Q: The target is energy transducer TonB from Gemmatimonas sp., possibly a single domain of it, and the binder is a nanobody.
Target sequence, numbered from its first residue: MPDERPQMLNDDLPFRYPVAMYQRKVQGNVILRLFVDADGRVVPDSIRIAEPSGHAALDSAALAGASQLRFRPARLRGTPMAVVLRYPVHFRHPQGAPLPADSL
Starting nanobody, also numbered straight along the chain: EVQLVESGGGLVQAGGSLRLSCVASGIISSDNLLAWYRQPPGNERDWVATILPRGTLYADSVKGRFTVSRDNAKNTLYLQMNSLEPEDTATYYCWDYDLEIWGQGTLVTVSS

The two are predicted to dock like this:
């Protein structure tokens, strides 16, 4: 097992809030399953939804942005290694009520 | 609980071939990502190969000599090792990235 977790490097998250969902103030969390290789790249064919949001549009938006994530890779005793990572994507509206997962 | 069990290791002369198997004792999704690692005597575990939904990845040291494959109907991951060299001597482990479990390992010894 790795002793250093992957660290996301993006300055801005690559997830676009779908306009119709934003206008309706529909919020949710999408948990992605990502394979992050030893170079810190997400392998596109490996992307899956581990836990859907309950809203297809939010789930699709999370999938569409996932391959643009960049990571400092996981390591085991200094050596980079590939890892499967569960990555939460939060869709939050400024006027929306907090979701239970937000308190974590 | 799912367990991974490797087999097929043994003693082989340099230039020879072996085929390793890794059988899951429970149900593993065909979408799970699997790999082979090896641990040479007195060293750390090194990555060997990973099987992805649309392709395979190999360490430079084994590329062209080793082939990983998967039989989802048998819940089995294979490693075909050809043109074996003494530096391939190691305990070989299979790894499930999704479940984060190791197999018990199977020893491969390549004599010169």
């Amino acid at each position: 097992m790795p002793d250093e977790r992957p660290q996301m490097l993006n300055d801005d998250l690559p997830f676009r809030y779908p306009v119709a969902m934003y206008q309706r103030k529909v919020q949710g969390n999408v948990i992605l399953r990502l394979f992050v290789d030893a170079d810190g790249r997400v392998v596109p064919d490996s992307i899956r939804i581990a836990e859907p949001s309950g809203h297809a549009a939010l789930d699709s938006a999370a999938l569409a942005g996932a391959s643009q994530l960049r990571f400092r890779p996981a390591r085991l005793r200094g050596t980079p290694m590939a890892v499967v990572l569960r990555y939460p994507v939060h869709f939050r509206h400024p006027q929306g009520a907090p979701l239970p997962a937000d308190s974590l | 609980e799912v367990q991974l069990v490797e087999s097929g290791g043994g003693l082989v002369q340099a230039g020879g071939s072996l085929r390793l198997s890794c059988v899951a004792s429970g149900i593993i999704s065909s979408d799970n990502l699997l790999a082979w690692y090896r641990q040479p005597p007195g060293n750390e575990r090194d990555w060997v190969a990973t099987i992805l939904p649309r392709g395979t990845l190999y360490a430079d040291s084994v590329k062209g000599r080793f082939t990983v494959s998967r039989d989802n109907a048998k819940n089995t991951l294979y490693l075909q090792m050809n043109s074996l060299e003494p530096e391939d001597t190691a305990t070989y482990y299979c790894w499930d990235y999704d479940l984060e479990i190791w197999g018990q390992g199977t020893l491969v010894t390549v004599s010169s």
All structures and effects discussed here come from a computational model; they are plausible predictions that no experiment has checked. Take the starting nanobody as the baseline. Is N32R, in CDR1, likely to strengthen binding?

A: No, it is probably neutral, and the baseline stays as it is. N32 sits at the edge of the interface, only just reaching the target's R33, and the arginine does no more. One likely reason is charge: R32 and the target's R33 are both positive, so the longer side chain has nothing to gain there.

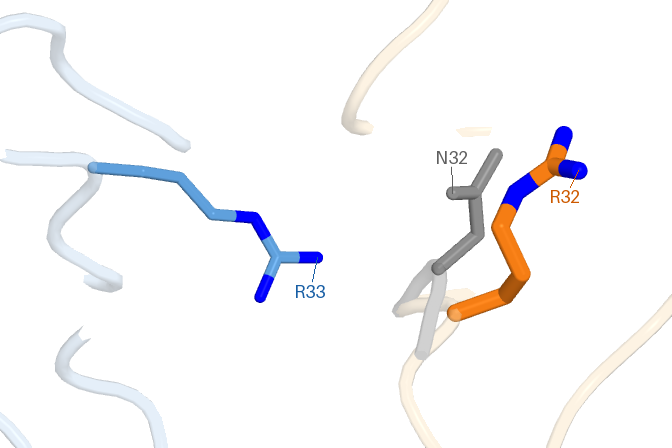
Close-up of N32R, with the old side chain in gray, the new one in orange and the target's R33 in blue. Dashes in these pictures mark polar contacts in a single prediction; some don't hold up in repeat predictions, and the text doesn't count them.

Q: Tag the variant with D31T and L33Q, both in CDR1, with one of: better, worse, tie.

A: Worse, by a large predicted margin, so neither mutation is kept. In the baseline, D31 forms salt bridges with the target's R33 and R48, and its backbone hydrogen-bonds to R33. L33 lies against the target's R33 and F35. The model finds no reliable placement for the variant, so there are no new contacts to read. Threonine gives up the negative charge and glutamine puts a polar group where a greasy one was; either could hurt, and this pair can't say which matters more.

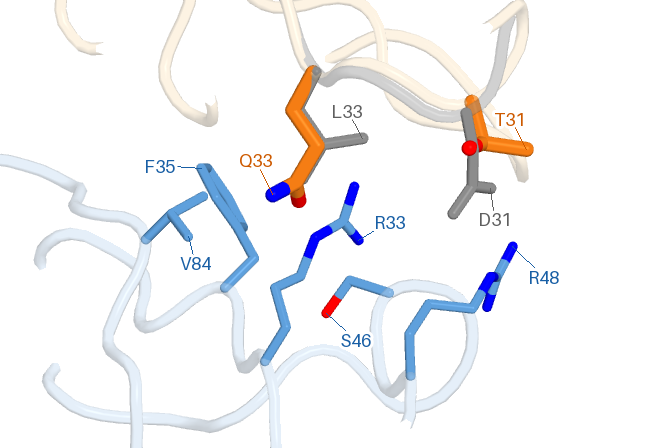
D31T and L33Q laid onto the earlier design's pose, near the target's R33, F35, S46, R48 and V84.

Q: Any binding benefit from S30D, also in CDR1?

A: No benefit and no harm, according to the prediction. S30 has no steady contact with the target, and neither does D30. The added negative charge probably sits too far from the target's arginines to matter. The baseline is unchanged.

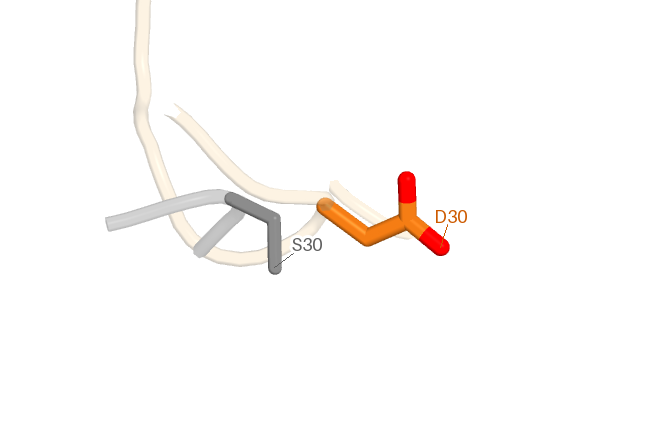
Close-up of S30D, where no target residue is near enough to be drawn.

Q: Now CDR3. In the computational model, does W95L tighten or loosen the complex with the target?

A: It tightens the modelled complex, and W95L joins the baseline. The contacts don't explain why. W95 lies against the target's M1, while the smaller L95 makes only slight contact with M1 and M81. Elsewhere, D31 loses its salt bridge with the target's R33, L33 its contact with R33, and R54 its contact with D45. The most that can be said is that a large aromatic side chain does not seem to be needed at 95.

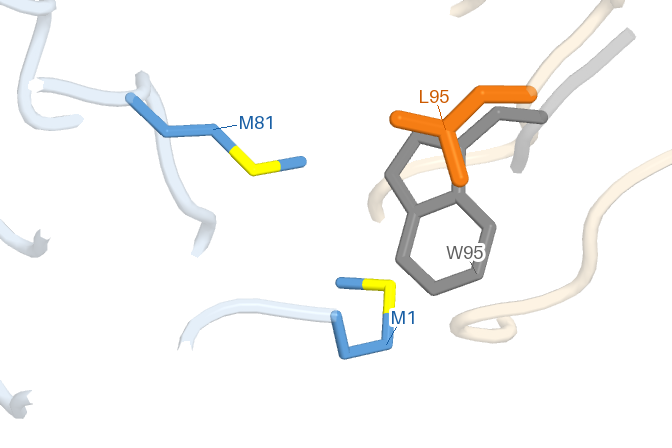
Close-up of W95L beside the target's M1 and M81.

Q: Is the effect of Y97H, in CDR3, on affinity positive, negative, or null?

A: Negative, and strongly so in the prediction; Y97 stays. In the baseline this tyrosine rests against the target's F35, A82 and V84, a greasy patch. Histidine is also aromatic, but it is smaller and more polar, which probably suits that patch less well. The model can't place this variant with any confidence.

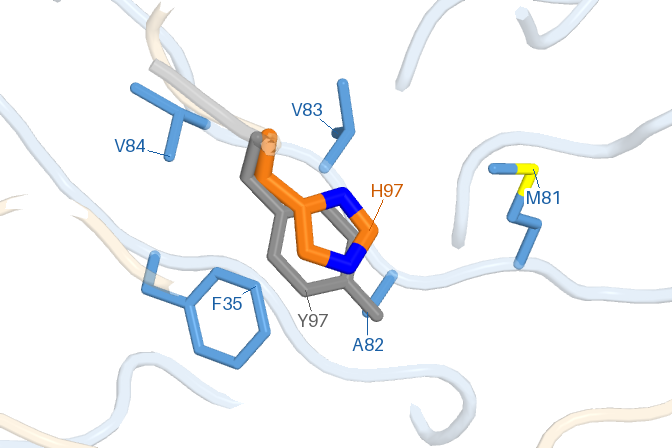
Y97H laid onto the earlier design's pose, near the target's F35, M81, A82, V83 and V84.

Q: Is L52P, in CDR2, likely to strengthen binding?

A: No, it probably weakens it a great deal, and the baseline keeps L52. That leucine sits against the target's F35, one greasy side chain on another. Proline is smaller and stiffens the backbone, so it may both cover less of the phenylalanine and disturb the loop. No dependable pose comes out for the variant.

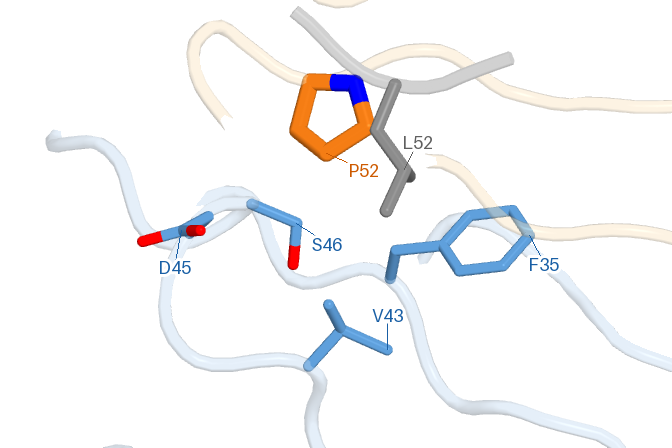
Close-up of L52P near the target's F35, V43, D45 and S46.

Q: Tag the D98E variant, a CDR3 change, with one of: better, worse, tie.

A: Worse, a plain predicted loss rather than a large one, and D98 is retained. The negative charge survives, and so does the salt bridge with the target's R33. What disappears is a different contact, the salt bridge between the binder's D31 and the target's R48. Glutamate's extra length may shift the fit slightly, so charge alone does not seem to be enough at 98.

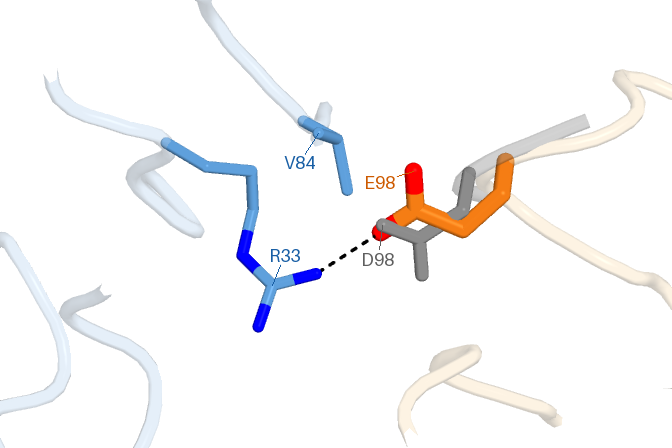
Close-up of D98E near the target's R33 and V84.

Q: Any binding benefit from E100G, further along CDR3?

A: Yes, a predicted benefit, and E100G is carried forward alongside W95L. E100 lies against the target's M1, whereas G100 scarcely meets it. Glutamate sets a charge beside a greasy methionine, so removing it may cost little. The binder's L33 also regains its contact with the target's R33.

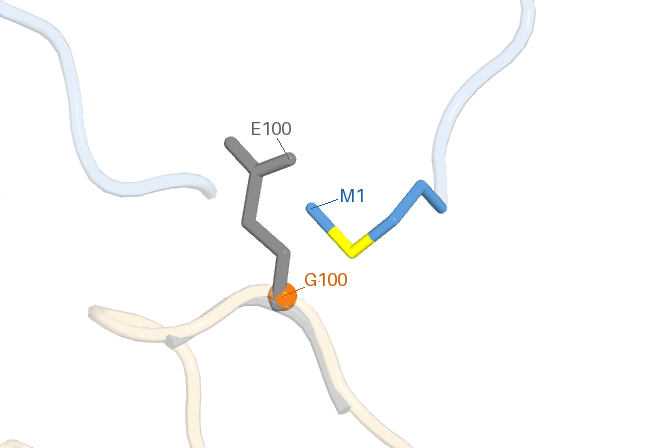
Close-up of E100G beside the target's M1.

Q: In the computational model, does G100K tighten or loosen the complex with the target?

A: It loosens the complex, so G100 remains in the baseline. K100 does fill the space against the target's M1, yet D31 loses its contact with the target's R48, and L33 its contact with R33. This fits the idea from E100G that a charged side chain, of either sign, is a poor partner for M1. More contact at one position does not guarantee a better predicted complex.

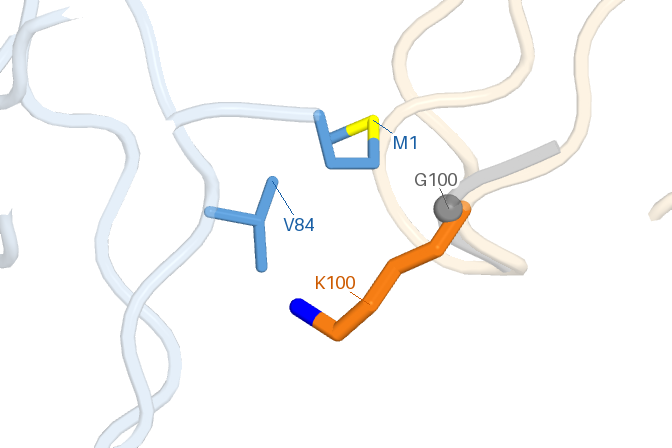
Close-up of G100K near the target's M1 and V84.

Q: Back in CDR1, is the effect of L33Y on affinity positive, negative, or null?

A: Negative, with a large predicted drop, and L33 stays. The leucine touches the target's R33 and F35. Tyrosine is bulkier and carries a polar hydroxyl, and it probably doesn't fit the space leucine fills. The model gives no trustworthy pose for it.

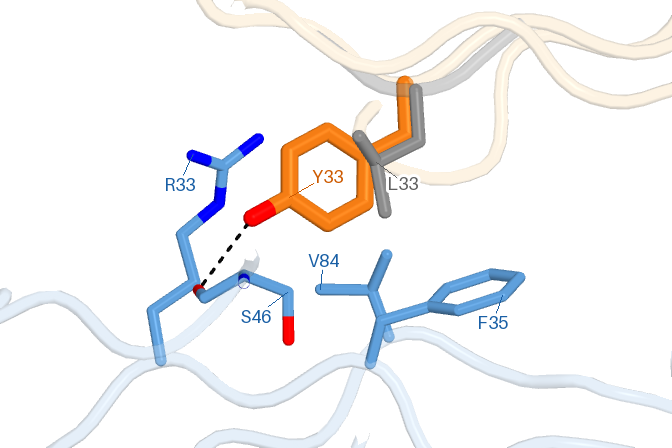
Close-up of L33Y near the target's R33, F35, S46 and V84.

Q: Is D98M likely to strengthen binding?

A: No, it probably weakens it severely, and D98 is kept again. Aspartate's salt bridge with the target's R33 needs a negative charge, which methionine lacks. That is the likeliest cause, though the variant's own pose is too uncertain to show what replaces the bridge.

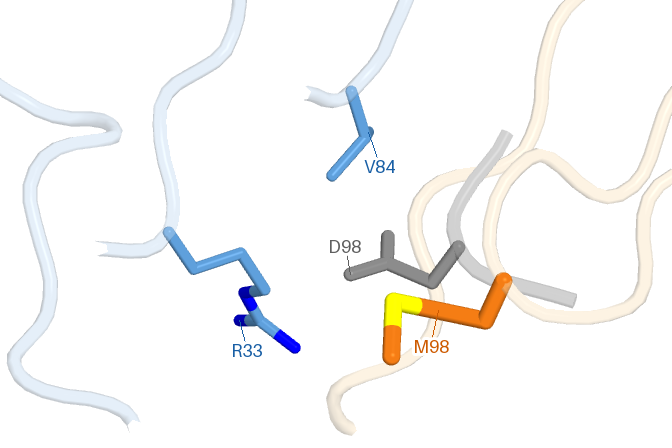
Close-up of D98M near the target's R33 and V84.

Q: Tag the L33I variant with one of: better, worse, tie.

A: Better, by prediction, and L33I enters the baseline with W95L and E100G. I33 meets the same two target residues as L33 did, R33 and F35. Isoleucine is as greasy as leucine and the same size, only branched differently, so a slightly better fit is possible. The one listed gain is elsewhere: the binder's R54 now forms a salt bridge with the target's D45.

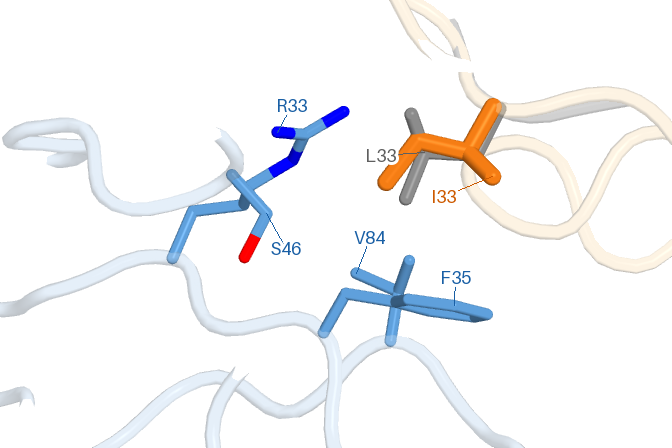
Close-up of L33I near the target's R33, F35, S46 and V84.

Q: Any binding benefit from D98G on this baseline?

A: None. It's a liability, and a large one in the prediction, so D98 stays. Aspartate pairs with the target's R33 and also touches V84; glycine, with no side chain, makes no steady contact. I33 picks up V84, but R54 loses its salt bridge with the target's D45. As with D98M, losing the charge opposite R33 is the probable reason.

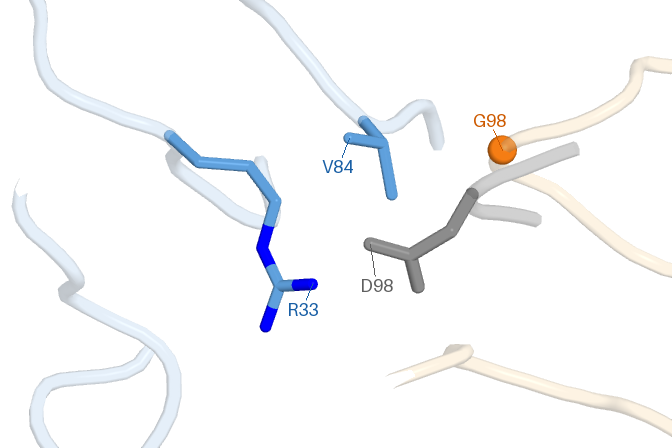
Close-up of D98G near the target's R33 and V84.

Q: In the computational model, does L52H tighten or loosen the complex with the target?

A: It loosens the complex badly, and L52 is kept. In this baseline the leucine rests against the target's V43, another greasy side chain. Histidine is more polar, so it is probably a weaker match there. The model doesn't settle on a pose for the variant.

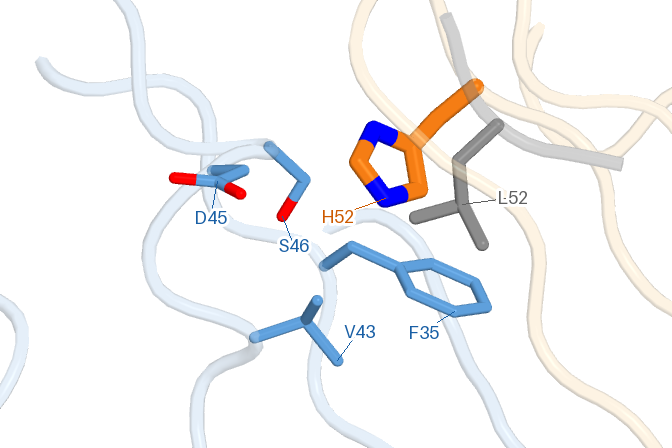
Close-up of L52H near the target's F35, V43, D45 and S46.

Q: Is the effect of I33L and Y97R together on affinity positive, negative, or null?

A: Negative, again by a large predicted margin, so I33 and Y97 both stay. I33 touches the target's R33 and F35, and Y97 covers F35, A82 and V84; the variant has no reliable pose to compare. I33L by itself would simply undo L33I, which was a more modest step. Y97R therefore probably adds to the damage, plausibly by setting a charge against a greasy patch.

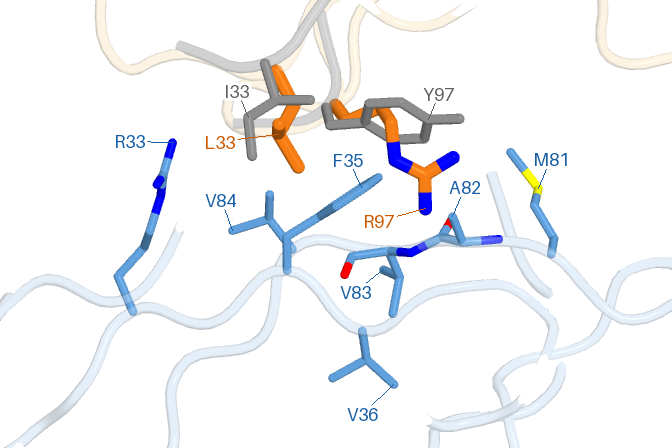
I33L and Y97R laid onto the earlier design's pose, near the target's R33, F35, V36, M81, A82, V83 and V84.

Q: Is the CDR2 pair P53L and R54S likely to strengthen binding?

A: Yes, likely, and both mutations join the baseline. The contacts alone wouldn't suggest it. R54 has a salt bridge, a backbone hydrogen bond and side-chain contact with the target's D45, and S54 keeps only the last of these. At 53, proline only grazes D45 and R48, and leucine only grazes R48. The gain is unexplained, and it can't be assigned to one mutation or the other.

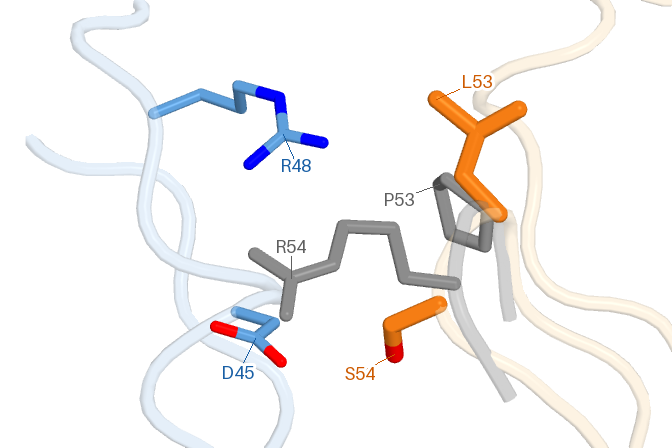
Close-up of P53L and R54S near the target's D45 and R48.

Q: Tag the variant with I33V in CDR1 and T50M in CDR2 with one of: better, worse, tie.

A: Worse, far worse in the prediction, and neither is adopted. I33 touches the target's R33 and F35, and T50 also lies against F35. Valine is smaller than isoleucine and methionine is larger than threonine, so the fit around F35 may suffer from either side. With no dependable pose, the two effects can't be separated.

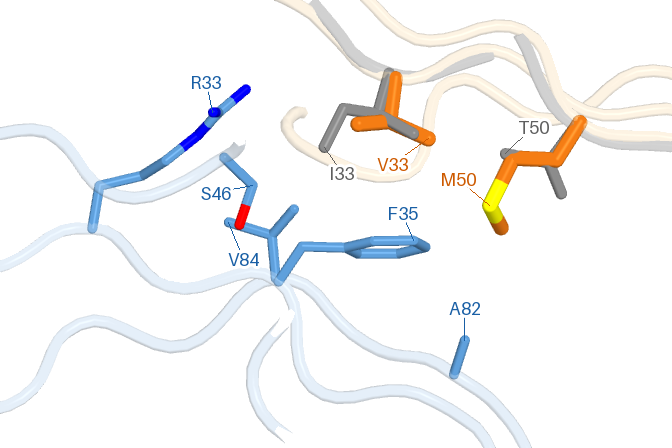
I33V and T50M laid onto the earlier design's pose, near the target's R33, F35, S46, A82 and V84.

Q: Any binding benefit from D31T with I33V?

A: None. It's a liability, with a large predicted loss, and the baseline holds. T31 keeps the backbone hydrogen bond to the target's R33, but the salt bridge and side-chain contact with R48 are gone. V33 still meets the target's F35 but no longer R33. The lost negative charge and the smaller greasy side chain are both plausible causes, and their shares are unknown.

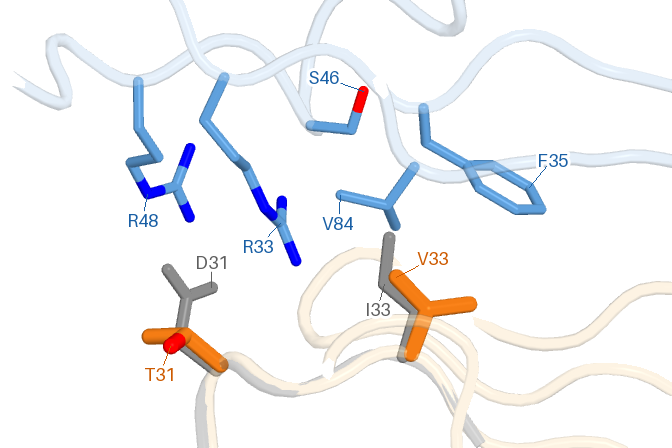
Close-up of D31T and I33V near the target's R33, F35, S46, R48 and V84.

Q: In the computational model, does I33L with L52I tighten or loosen the complex with the target?

A: It loosens the complex, by a wide margin, so I33 and L52 are retained. The contacts hardly account for it. L33 still meets the target's R33 and F35, and I52 still meets F35. S54 even gains a hydrogen bond to the target's D45, while D98 loses its contact with V84. Both swaps preserve size and greasiness, so the exact branching may matter, but the pair doesn't show at which position.

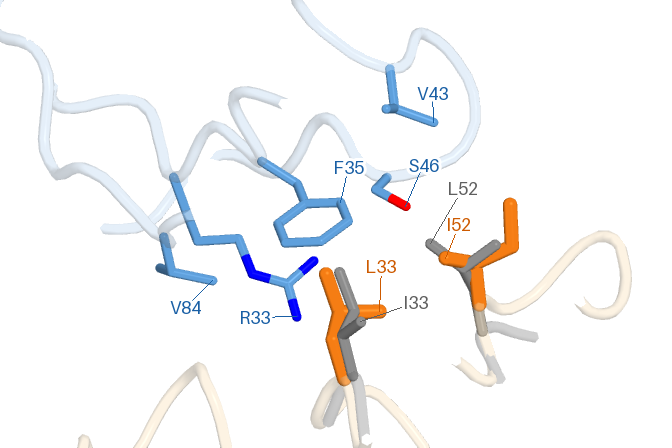
Close-up of I33L and L52I near the target's R33, F35, V43, S46 and V84.

Q: Which design is the overall best, then?

A: The baseline carrying L33I, P53L, R54S, W95L and E100G, which is predicted to be far better than the starting nanobody.
Best design: EVQLVESGGGLVQAGGSLRLSCVASGIISSDNILAWYRQPPGNERDWVATILLSGTLYADSVKGRFTVSRDNAKNTLYLQMNSLEPEDTATYYCLDYDLGIWGQGTLVTVSS

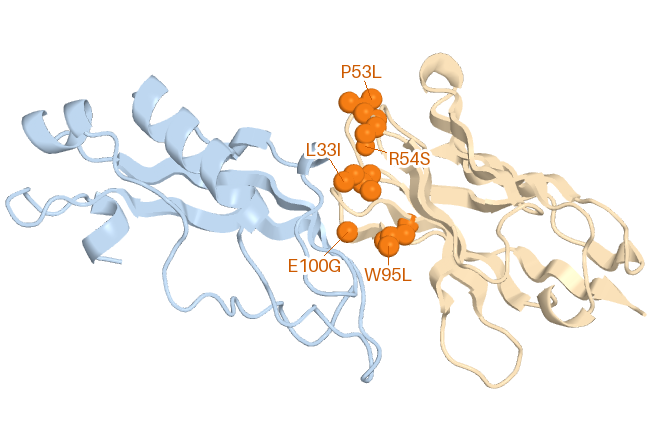
The whole final complex, target in pale blue and nanobody in pale orange, with the side chains that differ from the start as orange spheres.

Q: What does this target want from a binder?

A: The predictions favor a greasy core flanked by negative charge. The core forms around the target's F35. Position 33 favors isoleucine, with tyrosine predicted far worse; glutamine and valine appear only in losing pairs. Position 52 favors leucine over proline or histidine. Position 97 favors tyrosine, which also covers A82 and V84; histidine fails there, and arginine probably does too. T50 touches F35 as well, but its only test came paired with I33V.

The charge answers the target's arginines. D98 faces R33, and its exact size seems to matter: glutamate is worse, while methionine and glycine are far worse. D31 faces R48, and both variants that lose its charge do badly, though each also changes position 33.

At the rim, less can be more. Leucine at 95 and glycine at 100 are favored over bulkier or charged side chains near M1. The P53L and R54S pair helps for no clear reason, and S54 still touches D45. Positions 30 and 32 look indifferent to the single changes tried. W102 touches M81 in the final model, but no variant tests it.

So the predictions favor keeping the greasy contacts and the two aspartates, and avoiding polar or charged groups against F35 and its neighbors. They also caution against judging a mutation by its contacts alone.